Editing a minibinder against a Pseudomonas pentapeptide repeat-containing protein

The target is a pentapeptide repeat-containing protein from Pseudomonas.

Target sequence: MADEHATESKPILATGLRLNTGEEMNLHPALTTEQLDQLRDRWTTPAGRELVTRLIKIWQADSQGWREVAAEIPETDVEAADPGVLADLRGLAMTNVKLRGAMLPYADLSYASFHLCDMEEIRFQGSKLSEAVFCKCNLKRSDLLQVVADHSILDRCDMDDAVLIDADFRSSWIRGVHLPRAVMDEADLRDSRIEYVVLDDARMLNTQFPVGFDPTSGFGS

Starting binder: HIDKKLSKKELIEEKDKAEKIFDKLEKKFEKKPNEEGQKYFFKMLEPMSRFGFLLDKLNASDDEELKEMLKDPMLEQVNEMYDILEKFEKAL

The predicted pose of the binder on its target:
Amino acid sequence: MADEHATESKPILATGLRLNTGEEMNLHPALTTEQLDQLRDRWTTPAGRELVTRLIKIWQADSQGWREVAAEIPETDVEAADPGVLADLRGLAMTNVKLRGAMLPYADLSYASFHLCDMEEIRFQGSKLSEAVFCKCNLKRSDLLQVVADHSILDRCDMDDAVLIDADFRSSWIRGVHLPRAVMDEADLRDSRIEYVVLDDARMLNTQFPVGFDPTSGFGS
Amino acid sequence: HIDKKLSKKELIEEKDKAEKIFDKLEKKFEKKPNEEGQKYFFKMLEPMSRFGFLLDKLNASDDEELKEMLKDPMLEQVNEMYDILEKFEKAL
């Protein structure tokens, strides 16, 4: 039976929250608290902490070999989306770490969290940042070309001169973010909540914004 | 934590109170970071985000039944915020 009536583009709450309306809202799958805890807690065991220390040293030294170190993290019940293609860094969390100029291509950083990190000129090409959190991070001149960052949180980040061409930020919460001179051509911000952003001199050719957002003012309506 | 129905205005007031507490604890966490504090810092952002998206949906709707139905999930987020804040404070 060929059924072409399925909705290919489903409306989604960033929260994954189900309303008791007699009809389920179509929500993006979200991890349960237990699944998310599995991804996060593996990094906080003694072995996990050692891996984080080694990863940071490699990234700070602009060295290769971090993928092999990342592969030492124990598997979880949560299946990685692109095994063998993306290095599994899911659930990784860091506070107050200097990662200036670090190169993290082809990493699965879904559900990763960064607070007070210096990530100036960091490169994330080919990486997945779905449901990732960046809070009070320096992301000036970062390379976010074609990243998948749906359902992410960017809170009080500095992104002067960042490259966001073709980046997917659908259903993200973007609050207090500075993006002057950022290159955002073709970026997708549909269904996001955008509050208190600075977009002075940003390039926004074909950028898709949420309904009601006026990019010339930097305020969400 | 809160078991009664709240108006839209009251829900926003409670969310604002929770966020003010979070702002104070965030400053304390930033002065002396620790792993457990980090866990609850990031966990707090989840109900804050959900409340915002629910409020946007409530404000955009002309359906008074849907507006009323959205208030219970919003209250759940507020209560989750308070639960997380208690744990966050204990971690600091």

All structures and binding outcomes here are computed predictions, with no experiments behind them.

Trial 1 changes binder Glu26 to Gln, Phe42 to Leu and Lys57 to Leu. Glu26 pairs with target Lys136 and Arg156, Phe42 rests against target Ser113, Phe114, His115 and Val133, and Lys57 touches target Met25. I'd call this set a big loser for predicted binding. No reliable bound arrangement emerges, so lost charge pairing and a smaller side chain at 42 are only suspects.

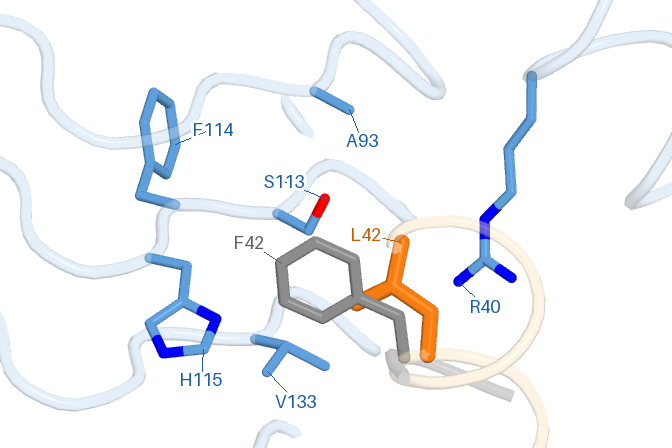
Phe42 to Leu near target Ser113, Phe114, His115 and Val133, with the old side chain gray, the new one orange and target residues blue. Only one of the repeated predictions is pictured each time, with dashes for its possible hydrogen bonds; only those that persist from model to model count as bonds in the text.

Trial 2 changes Phe42 to Ser, in that same patch, and Arg50, which touches target Thr15, to Glu. The pair is expected to weaken binding. Ser42 hydrogen-bonds to target Ser113, Glu50 meets target Leu13, and the binder shifts. The hydrogen bond probably cannot replace the surface the ring covered.

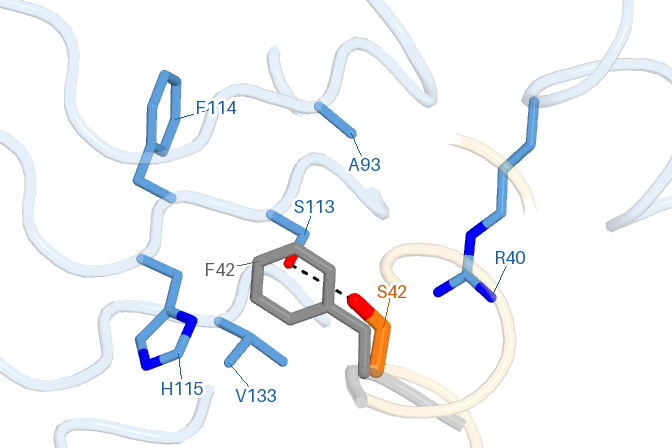
Phe42 to Ser beside target Ser113, Phe114, His115 and Val133.

Trial 3 changes Pro33 to Ala, Met48 to Phe and Leu66 to Phe. Met48 lies against target Trp173, while Pro33 and Leu66 graze target Thr95 and Leu19, respectively. With these edits, modelled binding comes out far weaker than for the current lead, still the starting design. Phe48 keeps its partner and Phe66 reaches target Leu19 and Met25, but binder Leu70 loses Leu19. The rings may crowd their neighbors, or the loop may miss proline's stiffness.

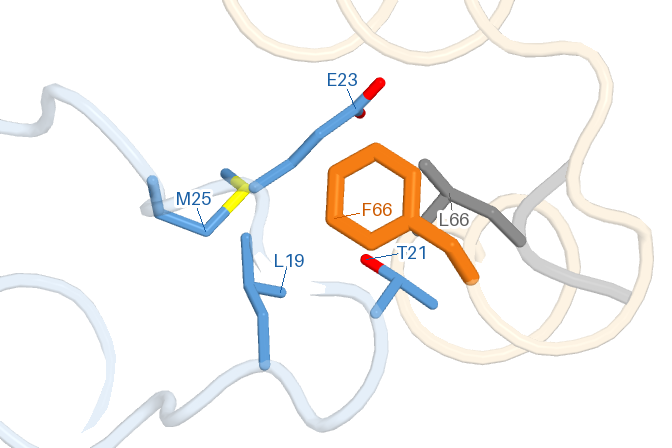
Leu66 to Phe near target Leu19, Thr21 and Met25.

Trial 4 changes Glu35 to Pro and Leu54 to Met. Glu35 touches target Thr44 and forms a salt bridge with target Arg49, while Leu54 meets target Leu17. The calculations indicate that the pair is roughly neutral toward complex formation. Neither new residue holds a lasting contact, suggesting that the old ones are dispensable. The edits are not kept.

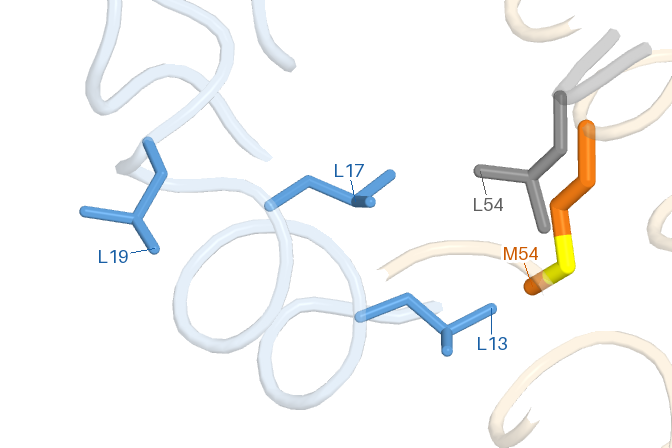
Leu54 to Met near target Leu13, Leu17 and Leu19.

Trial 5 changes Phe42 to Tyr, at the target's Phe114 patch, and Phe53 to Ala. Phe53 covers target Ala14, Thr15, Ser192 and Arg193. Against the target, this makes for a much worse predicted binder. In a shifted complex, Tyr42 hydrogen-bonds to target Arg40 and the Glu131 backbone, keeping only Val133 of its old partners, while Ala53 just brushes target Met25 and Arg193. Both edits plausibly cost aromatic packing.

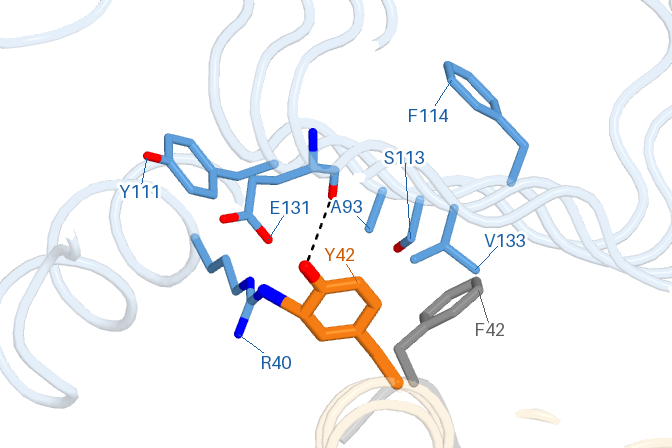
Phe42 to Tyr among target Arg40, Phe114, Glu131 and Val133.

Trial 6 changes Pro33, which skims target Thr95, to Tyr, and Gly52, whose backbone hydrogen-bonds to target Arg193, to Thr. The computed result is weaker binding. Tyr33 leans on Thr95, and Thr52 touches Arg193 without the hydrogen bond. Binder Asp56 also stops nestling against that arginine, so a branched side chain at 52 may be in the way.

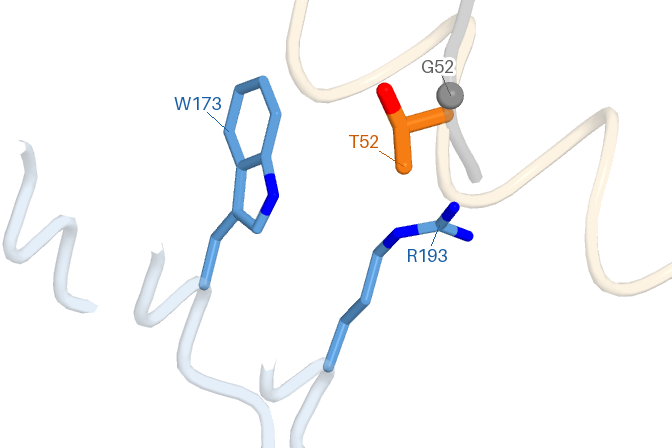
Gly52 to Thr beside target Trp173 and Arg193.

Trial 7 changes Leu45 to Ile and Arg50 to Met. Leu45 lightly contacts target Val133, Ile153 and Trp173, and Arg50 lies on target Thr15. I'd call this pair a loser for predicted binding. Ile45 sits more firmly on Val133 and Ile153, but Met50 hardly reaches target Ala14, and binder Leu70 loses target Leu19. Those losses, or isoleucine's lower helix preference, may outweigh the gain.

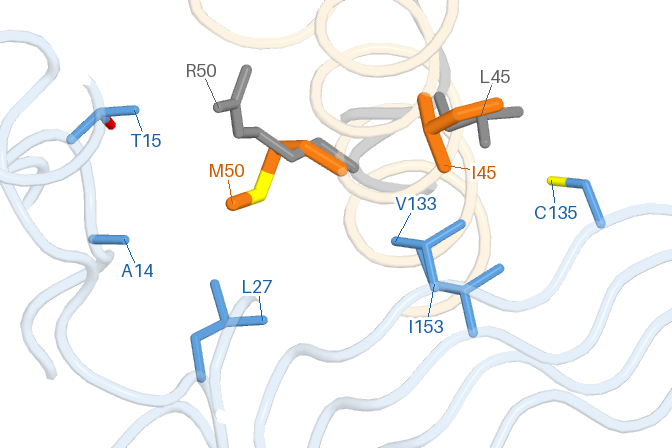
Leu45 to Ile and Arg50 to Met with target Ala14, Thr15, Val133 and Ile153.

Trial 8 changes Glu30 to His, Phe41 to Tyr and Leu70 to Ile. On the target, Glu30 hydrogen-bonds to His115, touches Leu116 and pairs with Lys136, while Phe41 contacts His115 and Cys135, and Leu70 contacts Leu19. These edits are expected to weaken binding greatly. The binder cannot be placed with confidence. Losing the charge opposite Lys136 is one possible cause.

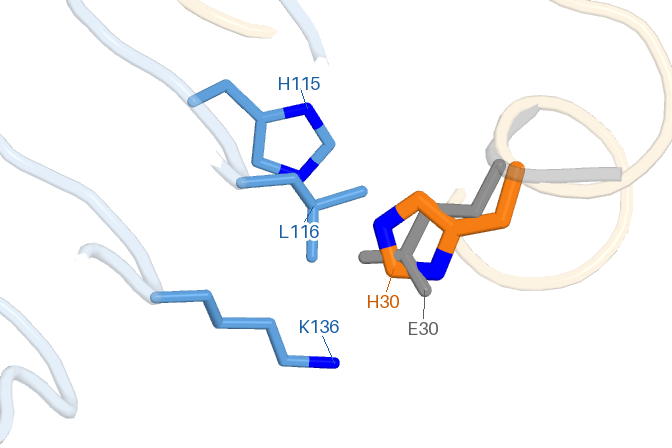
Glu30 to His near target His115, Leu116 and Lys136.

Trial 9 changes Glu30 to Tyr and Glu35 to Ser, replacing the partners of target Lys136 and Arg49. Predicted binding comes out far weaker than for the current lead, again without a trustworthy bound structure. Since Glu35 was replaceable in trial 4, I suspect Glu30 matters more.

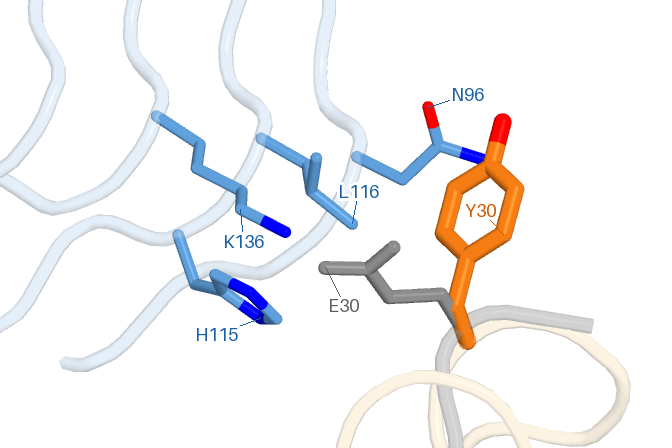
Glu30 to Tyr near target Asn96, His115, Leu116 and Lys136.

Trial 10 changes Phe29 to Tyr and Leu66 to Glu. Phe29 sits against target Thr95 and His115, and Leu66 grazes target Leu19. The calculations indicate that the pair favors complex formation, and it becomes the current lead. Tyr29 keeps His115 and Glu66 settles against Leu19, although binder Gln38 loses some contacts. The contacts don't clearly explain the gain, but more polar side chains may suit these positions.

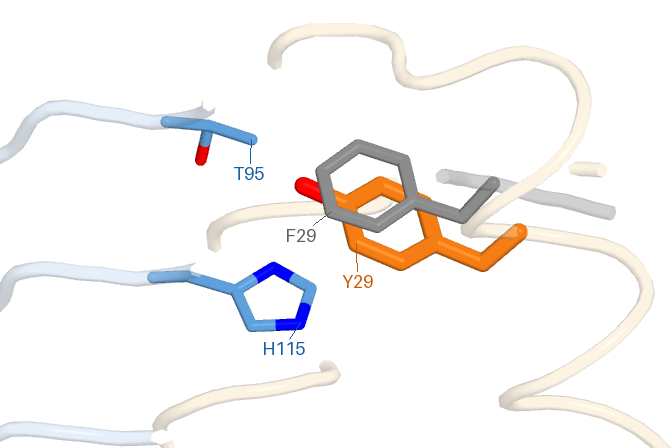
Phe29 to Tyr beside target Thr95 and His115.

Trial 11 changes Asp16 to Asn, Lys67 to Val and Val78 to Ile. None of the old residues steadily touches the target. The set makes for a better predicted binder, and all three edits carry forward. The new residues also stay off the target, but binder Glu46 now meets target Pro29, and binder Arg50 hydrogen-bonds to the backbone of target His28. The effect is presumably indirect, perhaps through how the helices sit together.

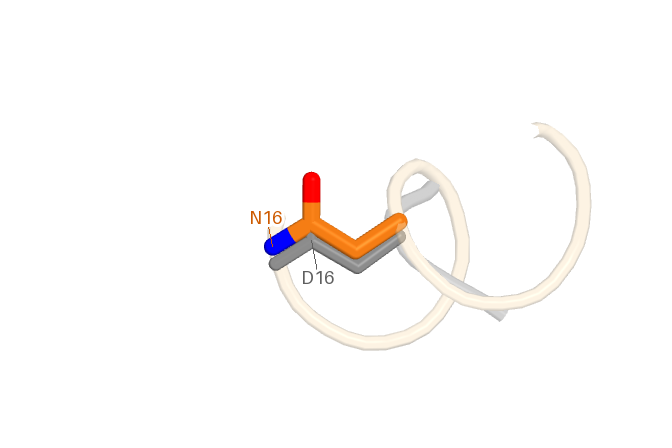
Asp16 to Asn, with no target residue close enough to draw.

Trial 12 changes Glu35 to Lys, Met48 to Glu and Phe53 to Gly. Glu35 pairs with target Arg49, Met48 touches target Trp173, and Phe53 now rests on target Ser171 and Arg193. Computed binding is much weaker. Glu48 gains a salt bridge to target Arg175, but Lys35 and Gly53 make only faint contact and the binder shifts. Glycine removes the ring and may loosen the helix, while lysine may repel Arg49.

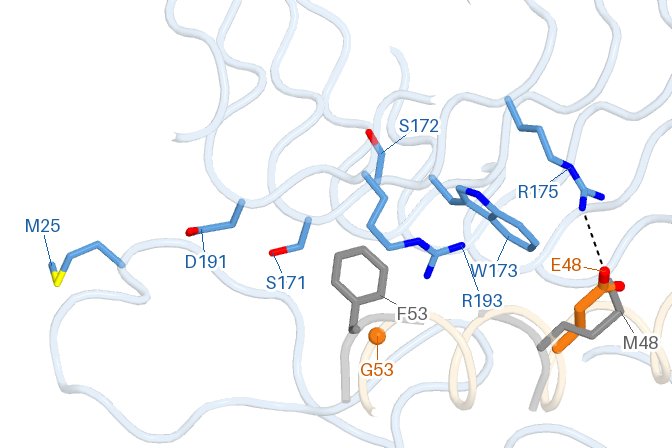
Phe53 to Gly and Met48 to Glu near target Ser171, Trp173, Arg175 and Arg193.

Trial 13 changes Phe53, on target Ser171 and Arg193, to Lys, and Ile84, which has no lasting target contact, to Asn. I'd call the pair a loser for modelled binding. Lys53 hydrogen-bonds to the Ser171 backbone but leaves Arg193, and Asn84 stays clear of the target. A ring probably suits that arginine better than another positive charge does.

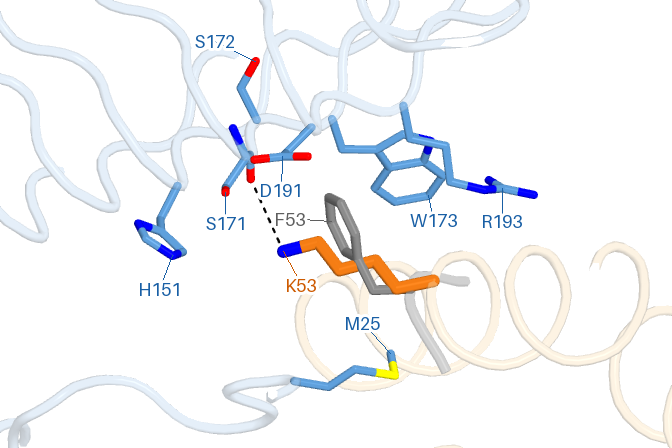
Phe53 to Lys near target Ser171, Trp173 and Arg193.

Trial 14 changes Pro47 to Thr and Ile84 to Asn, at positions without steady target contacts. The pair is expected to improve binding, and both edits join the current lead. Neither new residue engages the target, but binder Leu45, Ser49 and Phe53 gain contact with target Cys135, Ile153 and Ser172, respectively, while a few other contacts lapse. Removing a proline from the middle of the second helix may let it fit better, though that edit is never tested alone.

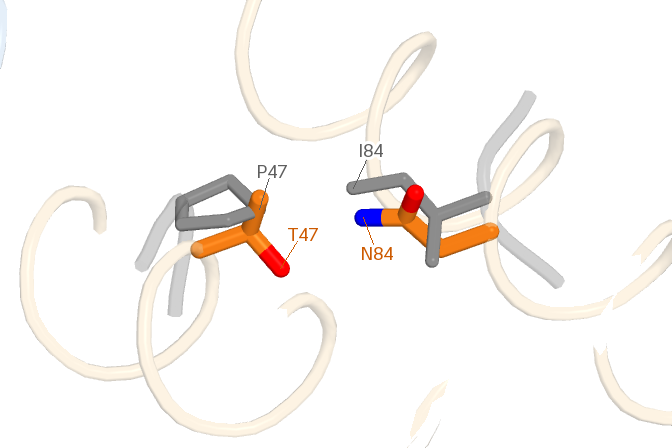
Pro47 to Thr and Ile84 to Asn, with no target residue near enough to show.

Trial 15 changes Phe41 to Ile and Ser49 to Gly. Phe41 spans target His115 and Cys135, and Ser49 touches target Ile153 and Trp173. With these edits, predicted binding comes out weaker than for the current lead. Ile41 reaches only His115, Gly49 merely brushes target Leu17 and Trp173, and the binder moves. Both smaller residues likely leave the interface less well filled.

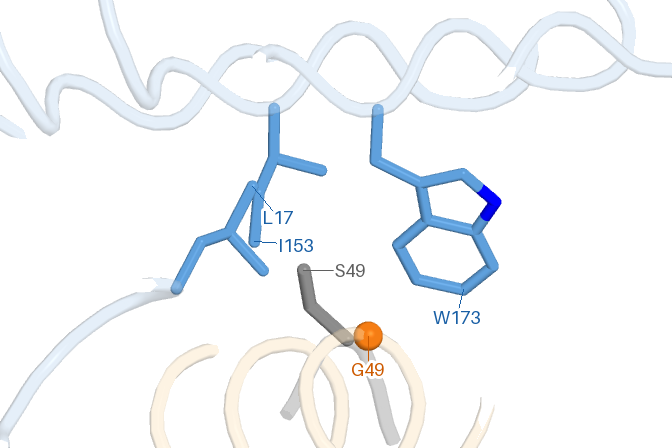
Ser49 to Gly near target Leu17, Ile153 and Trp173.

Trial 16 changes Glu30 to Tyr, Glu35 to Tyr and Phe41 to Gln. The glutamates pair with target Lys136 and Arg49, and Phe41 covers target His115 and Cys135. The calculations indicate that the set strongly disfavors complex formation. Tyr30 and Gln41 hydrogen-bond to His115, and Tyr35 touches target Thr44, but both salt bridges vanish. The binder shifts, and its Glu26 also loses Lys136. Neutral contacts seem a poor substitute for charge pairing at that lysine.

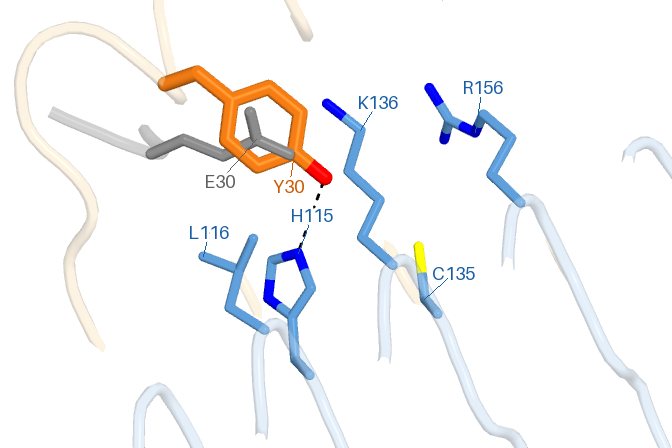
Glu30 to Tyr among target His115, Leu116, Lys136 and Arg156.

The best design comes from trial 14, with a confidently modelled interface and far better predicted binding than the start. It carries Asp16 to Asn, Phe29 to Tyr, Pro47 to Thr, Leu66 to Glu, Lys67 to Val, Val78 to Ile and Ile84 to Asn.

Final binder: HIDKKLSKKELIEEKNKAEKIFDKLEKKYEKKPNEEGQKYFFKMLETMSRFGFLLDKLNASDDEEEVEMLKDPMLEQINEMYDNLEKFEKAL

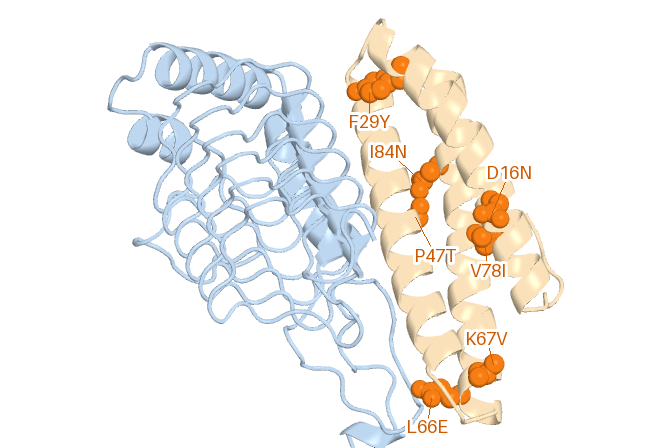
The final complex, with the target pale blue, the binder pale orange and side chains that differ from the start as orange spheres.

Because the edits came in groups, the needs of individual positions are inferences. The predictions favor acidic binder residues at 26 and 30, facing target Lys136 and, for Glu26, Arg156. They favor phenylalanines at 41 and 42, around target His115, Val133 and Cys135, and at 53, against target Ser171 and Arg193. Binder Met48 and Ser49 cover target Trp173, while binder Gly52 and Asp56 hold Arg193.

The predicted gains come with those residues left intact, alongside more polar side chains at 29 and 66 and edits away from direct contact, including a proline-free position 47. The predictions argue against neutralizing Glu30, shrinking or hydroxylating the phenylalanines at 41 and 42, removing the ring at 53 or adding bulk at 52, even when the replacement brings a new contact or hydrogen bond.